# Side-chain replacements in a minibinder against a CopG-like protein

How can a helical binder cover a surface where greasy side chains and proline rings lie beside hydroxyl and charged groups? It has to shield the nonpolar atoms from water without stranding the polar ones. This is the problem posed by a site formed from strands, loops and a stretch of helix on the CopG-like ribbon-helix-helix domain-containing protein of Leptolyngbya sp. 'hensonii'.

Target sequence: MSMETTRLQLLIPVEIDIQLRVEAARNRQSISQLATAAFITYLSFLEESSNKEPECDLQLLVGDYFETRSKSILKLQGFTELGDCLFLHVDSGVKLPPIPRSMAKSRLRNISDCAWDKPITDLTVEICAS

Starting minibinder, 88 residues: SDLDKISARELRRMMRIIFRAIRRRLRRMYKKGELSKKEMKEAENLINAHMKLAKRLIDEAEKNGGSMNKTMKKALKLVKILKDLVFN

All structures here are computer models, and every effect on binding is predicted from them, not measured. Each variant is made from, and compared with, the current lead, which is initially the starting design.

## L85A

Binder L85, in helix 3, rests against target I99, M103 and L108, and its backbone hydrogen-bonds to target R107. L85A is expected to weaken binding greatly and is not kept.

The variant cannot be placed reliably on the target, so its contacts are unknown. Alanine's methyl group is probably too short to reach the nonpolar cluster that leucine covers.

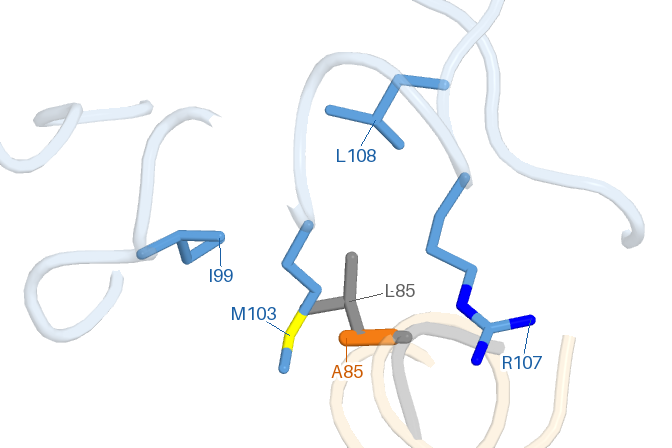
L85A, overlaid on the earlier pose, with the old side chain in gray, the new one in orange and target I99, M103, R107 and L108 in blue. Each close-up shows one of several predicted models, with close polar atoms joined by dashes; a bond that most other predictions lack is treated as absent in the text.

## L53N and N88S

Binder L53, in helix 2, lies against target V94 and P97, while the terminal N88 hydrogen-bonds to target R69 and R107. The predicted binding call for L53N with N88S is a large loss, and the lead stands.

No dependable complex emerges. A polar amide at position 53 would plausibly suit valine and proline poorly, but the two replacements are not tested separately.

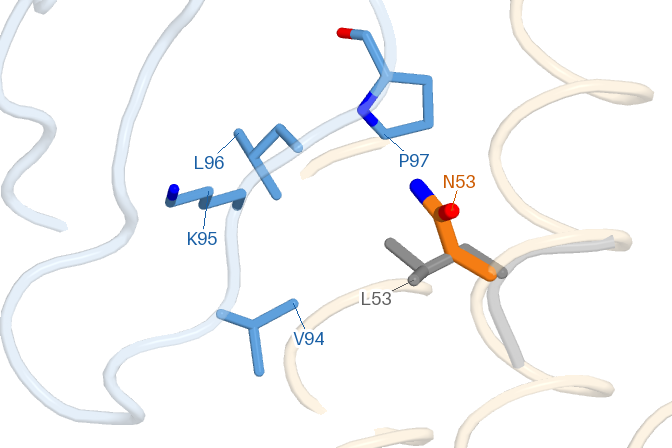
L53N superimposed on the earlier pose, beside target V94, K95, L96 and P97.

## L78F and I81A

In binder helix 3, L78 touches target V94, and I81 touches target S72, H89 and L96. For L78F with I81A, predicted binding goes down sharply, and neither is retained.

The model leaves the binding geometry unresolved. Enlarging one side chain while shrinking its neighbor a turn away may create both a bump and a hollow in the contact face.

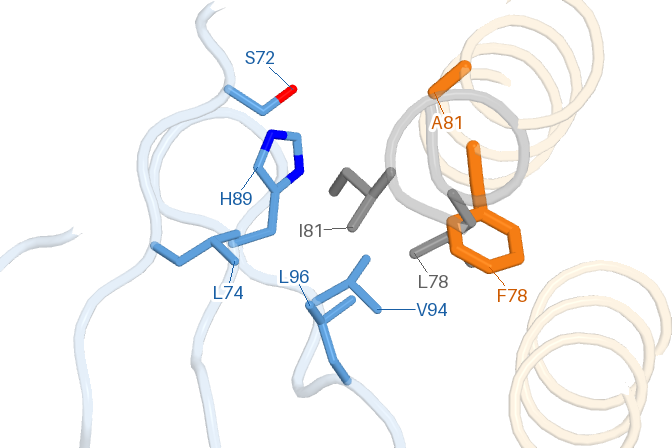
L78F and I81A overlaid on the earlier pose, with target S72, L74, H89, V94 and L96.

## L46W and L53M

Both replaced leucines belong to binder helix 2, where L46 meets target I99 and M103, and L53 meets target V94 and P97. In the computational screen, L46W with L53M is predicted to weaken binding severely, so the pair is dropped.

There is no trustworthy pose to inspect. Both new side chains are hydrophobic, which suggests that shape also matters: the indole may be too bulky, or methionine may fit less well than branched leucine.

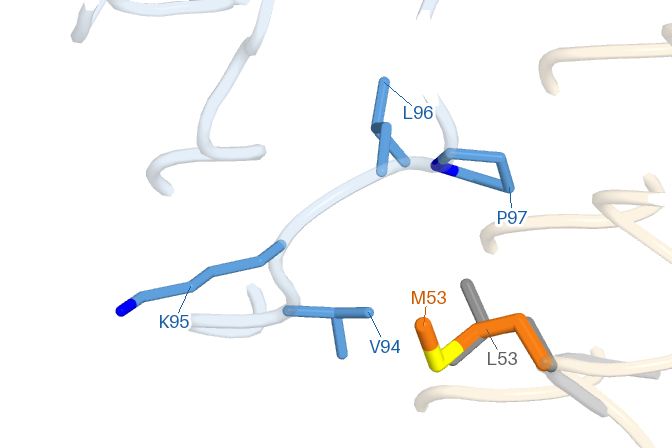
L53M placed on the earlier pose, near target V94, K95, L96 and P97.

## L46M, L53R and D84S

This variant replaces the same two leucines along with binder D84 in helix 3, which hydrogen-bonds to target T68 and S70 and forms a salt bridge with target R69. Against this target, it is modelled as a far worse binder than the current lead and is discarded.

Its placement is uncertain. Serine lacks aspartate's charge and reach, and arginine brings charge to a nonpolar patch, but any of the three replacements could contribute.

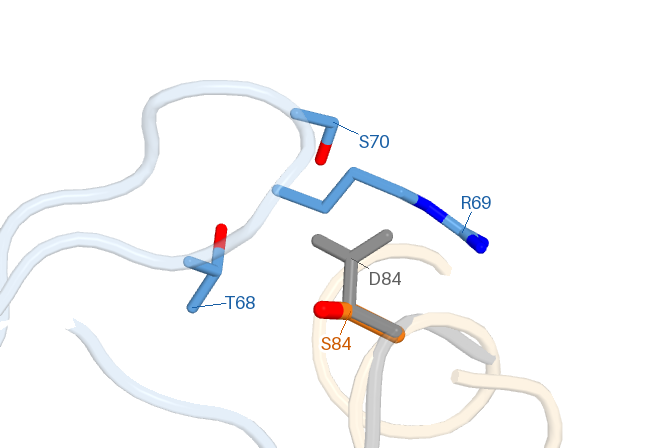
D84S superimposed on the earlier pose, with target T68, R69 and S70.

## D84G and V86K

In binder helix 3, D84 engages target T68, R69 and S70, whereas V86 only grazes target R107. D84G with V86K is expected to weaken binding greatly, leaving the lead unchanged.

No convincing bound arrangement is found. Glycine removes the carboxylate and tends to loosen helices, and lysine may be repelled by target R107. Either effect could account for the loss.

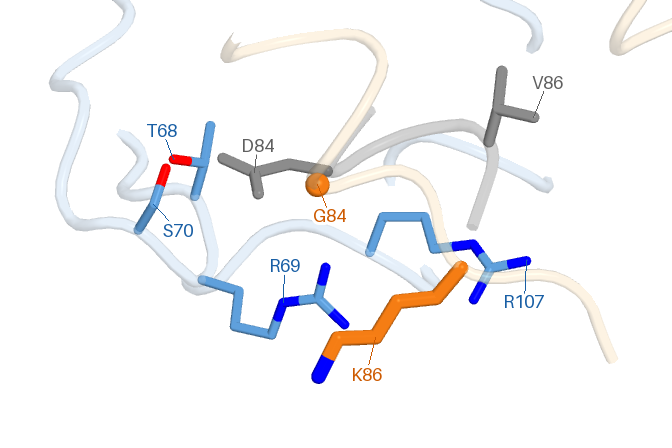
D84G and V86K overlaid on the earlier pose, with target T68, R69, S70 and R107.

## E42D, A43S and I81V

In binder helix 2, E42 contacts target P100 and A43 brushes target M103, while I81 in helix 3 meets target S72, H89 and L96. The computed binding call for E42D, A43S and I81V together is a gain, and this variant becomes the current lead.

Binder D42 and S43 keep their predecessors' contacts, but V81 now sits against target L74. Valine, still branched and nonpolar but one carbon smaller, may let the helix settle differently. That is the most visible change, although no single replacement can be given the credit.

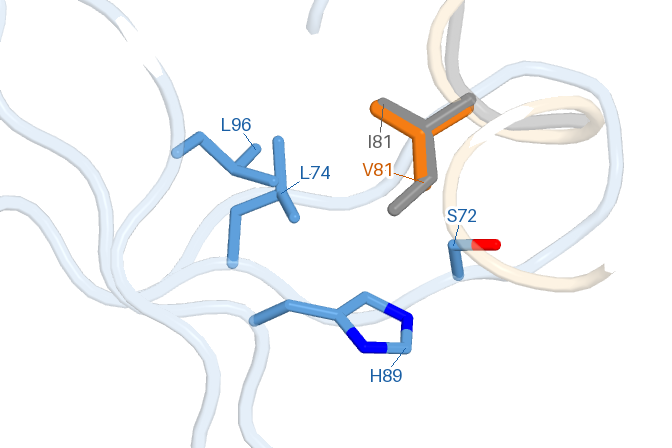
I81V with target S72, L74, H89 and L96.

## A49R and L85F

Binder A49, in helix 2, touches target P97, and L85 in helix 3 nestles among target I99, M103, R107 and L108. With A49R and L85F, predicted binding goes down, and the pair is not carried forward.

Binder R49 keeps the proline contact, hydrogen-bonds to the backbone of target P98 and forms a salt bridge with the target's own D84. Binder F85 additionally reaches target L74, and binder L46 gains target I99. However, binder V81 loses target L74, and binder D84 loses its hydrogen bond to the backbone of target S70. The larger side chains may win their contacts by displacing better ones.

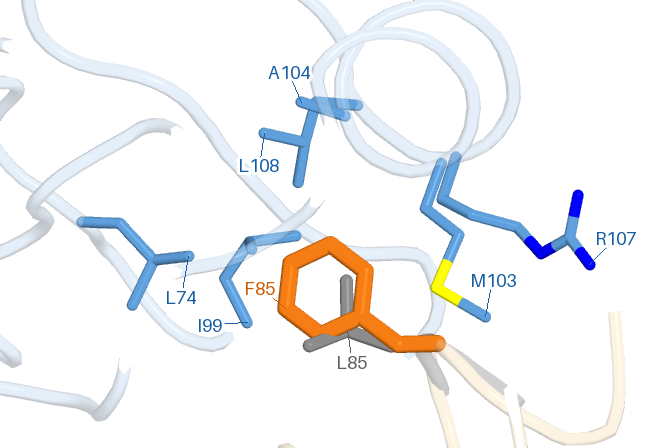
L85F among target L74, I99, M103, A104, R107 and L108.

## V86L

Binder V86, near the end of helix 3, makes only glancing contact with target R107. The screen predicts that V86L leaves binding about the same, so valine stays.

Binder L86 hydrogen-bonds to target R107 through its backbone. The longer side chain finds no surface to cover, which may explain the lack of benefit.

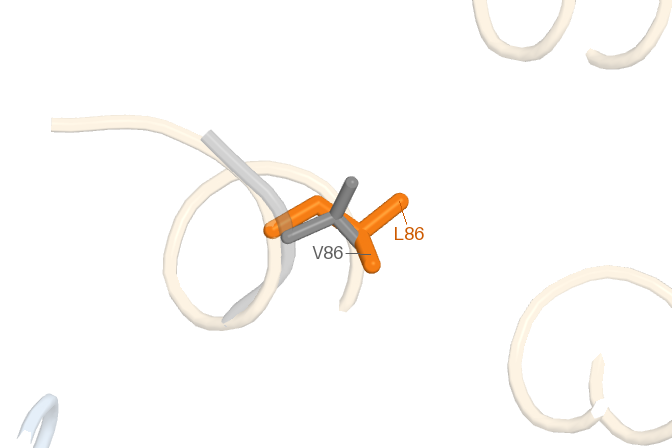
V86L, with no target residue close enough to be drawn.

## T71V

Binder T71 lies in helix 3 and has no persistent contact with the target. The T71V variant is modelled as about as good a binder as the current lead and is not adopted.

Valine likewise finds no partner. Exchanging a hydroxyl for a methyl group probably matters little away from the interface.

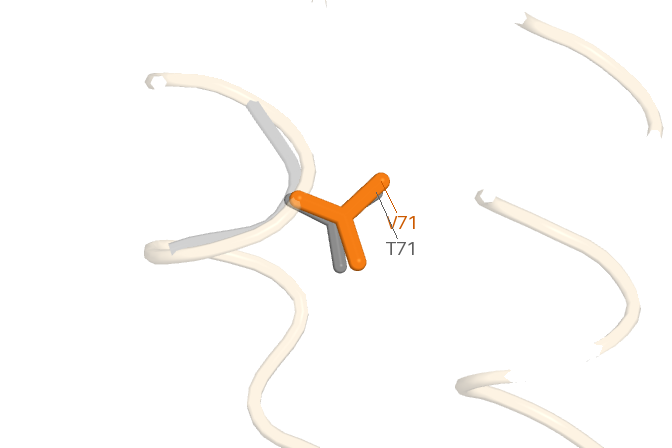
T71V, with no target residue near enough to show.

## K5E

Binder K5 sits in a loop near the N-terminus and does not steadily engage the target. K5E is expected to leave binding essentially as is, and the lead keeps its lysine.

Glutamate also stays clear of the target, so the charge reversal is probably too remote to matter. Binder L57 picks up a contact with target V94, with no evident benefit.

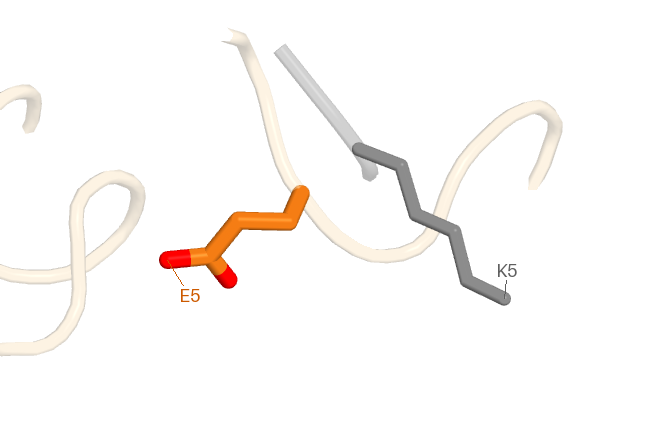
K5E, with no target residue within drawing distance.

## F87G and N88M

In the binder's C-terminal tail, F87 has no lasting target contact, while N88 leans on target R107 and hydrogen-bonds through its backbone to target R69. The predicted call for F87G with N88M is a gain in binding, and both enter the current lead.

Binder G87 just skims target R107, M88 holds no steady contact, and binder V81 gains target H89. The tail's own contacts do not explain the improvement. A more flexible end might help helix 3 seat itself, and the asparagine's interactions appear dispensable here.

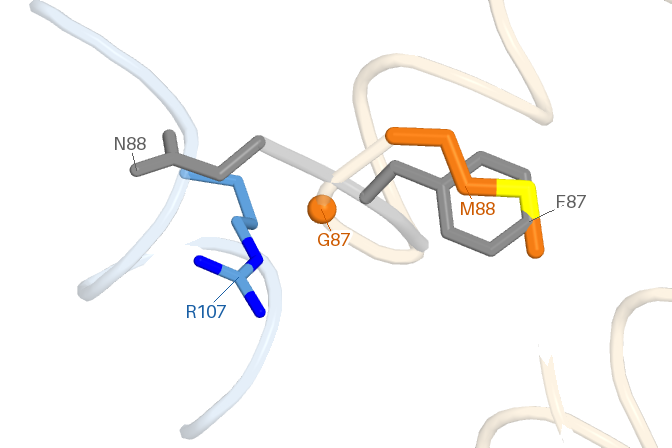
F87G and N88M near target R107, with the old binder overlaid on the new pose.

## H50F

Binder H50, in helix 2, rests on target P97. In the computational screen, H50F is predicted to strengthen binding, and it joins the current lead.

Binder F50 retains the proline contact and extends to target L96. As the only replacement, it accounts for the gain. A phenyl ring probably suits these hydrocarbon side chains better than imidazole, whose nitrogens are costly to remove from water without hydrogen-bond partners.

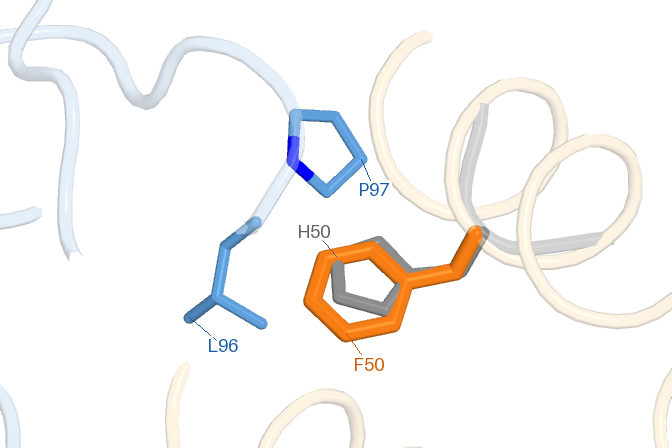
H50F beside target L96 and P97.

## L78Y and V81I

In binder helix 3, L78 contacts target V94, and V81 contacts target L74 and H89. For L78Y with V81I, computed binding falls steeply, and the lead is unchanged.

Binder Y78 spreads over target H89, V94 and L96 and hydrogen-bonds to target S92, while binder I81 trades target L74 for S72. Elsewhere, binder L53 loses target V94, and binder K77 loses its contact and salt bridge with target D91. The ring may crowd its neighbors out of place. This would fit the earlier L78F variant, but both also alter position 81.

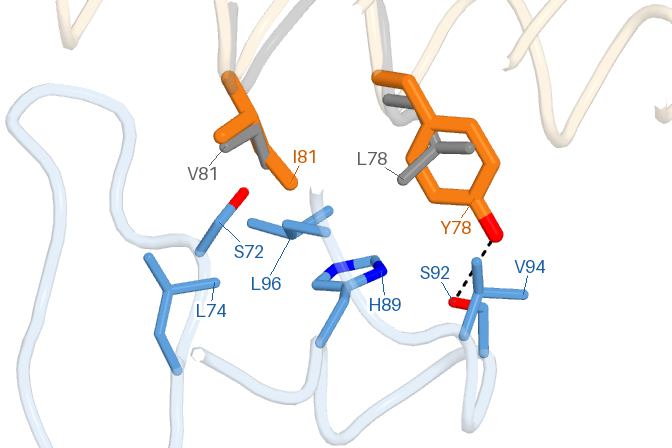
L78Y and V81I with target S72, L74, H89, S92, V94 and L96.

## L53Y, V81I and D84P

Binder L53 in helix 2 covers target V94 and P97; in helix 3, V81 meets target L74 and H89, and D84 hydrogen-bonds to target T68 and S70. The screen predicts much weaker binding for L53Y, V81I and D84P together, and none is kept.

The model settles on no credible complex. Proline removes the carboxylate and can distort a helix, while tyrosine may overfill the leucine's space. The individual effects cannot be separated.

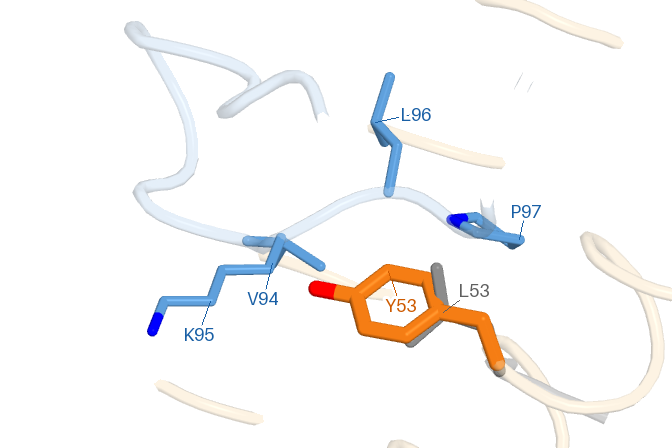
L53Y superimposed on the earlier pose, with target V94, K95, L96 and P97.

## L53R, K77R and K80Q

Binder L53 in helix 2 adjoins target V94 and P97. In helix 3, K77 touches target H89 and forms a salt bridge with target D91, and K80 lies along target S70. The variant carrying L53R, K77R and K80Q is modelled as a worse binder than the current lead and is set aside.

Binder R53 keeps target P97 and hydrogen-bonds to the backbone of target K95 and L96, but leaves V94. Binder R77 keeps target H89 but loses D91, and Q80 still meets target S70. Binder L46 and K74 gain target I99 and V94, respectively, while binder D42 and V81 lose target P100 and H89. The new interactions probably fail to repay the lost packing and salt bridge.

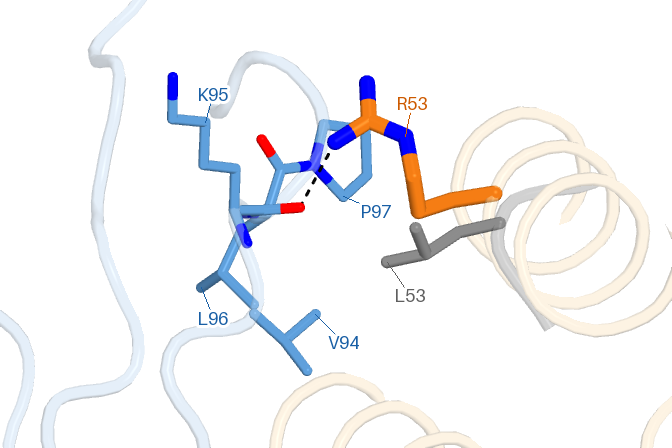
L53R with target V94, K95, L96 and P97.

## The design with E42D, A43S, H50F, I81V, F87G and N88M

The best design overall carries these six replacements. Its modelled interface is well defined, and it is predicted to bind far better than the starting design.

Final sequence: SDLDKISARELRRMMRIIFRAIRRRLRRMYKKGELSKKEMKDSENLINAFMKLAKRLIDEAEKNGGSMNKTMKKALKLVKVLKDLVGM

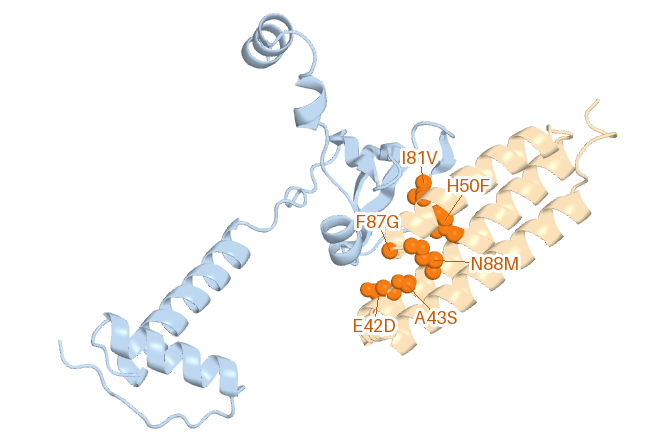
The whole final complex, with the target in pale blue, the binder in pale orange and the side chains that differ from the start as orange spheres.

The predictions favor a closely fitted nonpolar face on binder helices 2 and 3. Binder A49, F50, L53 and L78 cover target V94, L96 and P97, with phenylalanine preferred to histidine at position 50. Binder L46 and D42 rest on target M103 and P100. Binder position 85 needs more than a methyl group against target I99 and L108, and leucine serves well. A compact valine at binder position 81 suits target L74 and H89, though it is never tested alone.

Around this face, the favored design pairs polar groups: binder D84 hydrogen-bonds to target T68 and S70, K80 lies beside target S70, and K77 forms a salt bridge with target D91. The replacements tried at binder positions 5, 71 and 86 make little difference.

The predictions argue against trimming binder L85 to alanine. Less directly, since the evidence comes from combined replacements, they discourage giving up binder L53 or D84 and placing aromatic rings at positions 46, 78 or 85. Above all, they disfavor larger side chains that add contacts of their own at the expense of the packing and polar pairs already in place.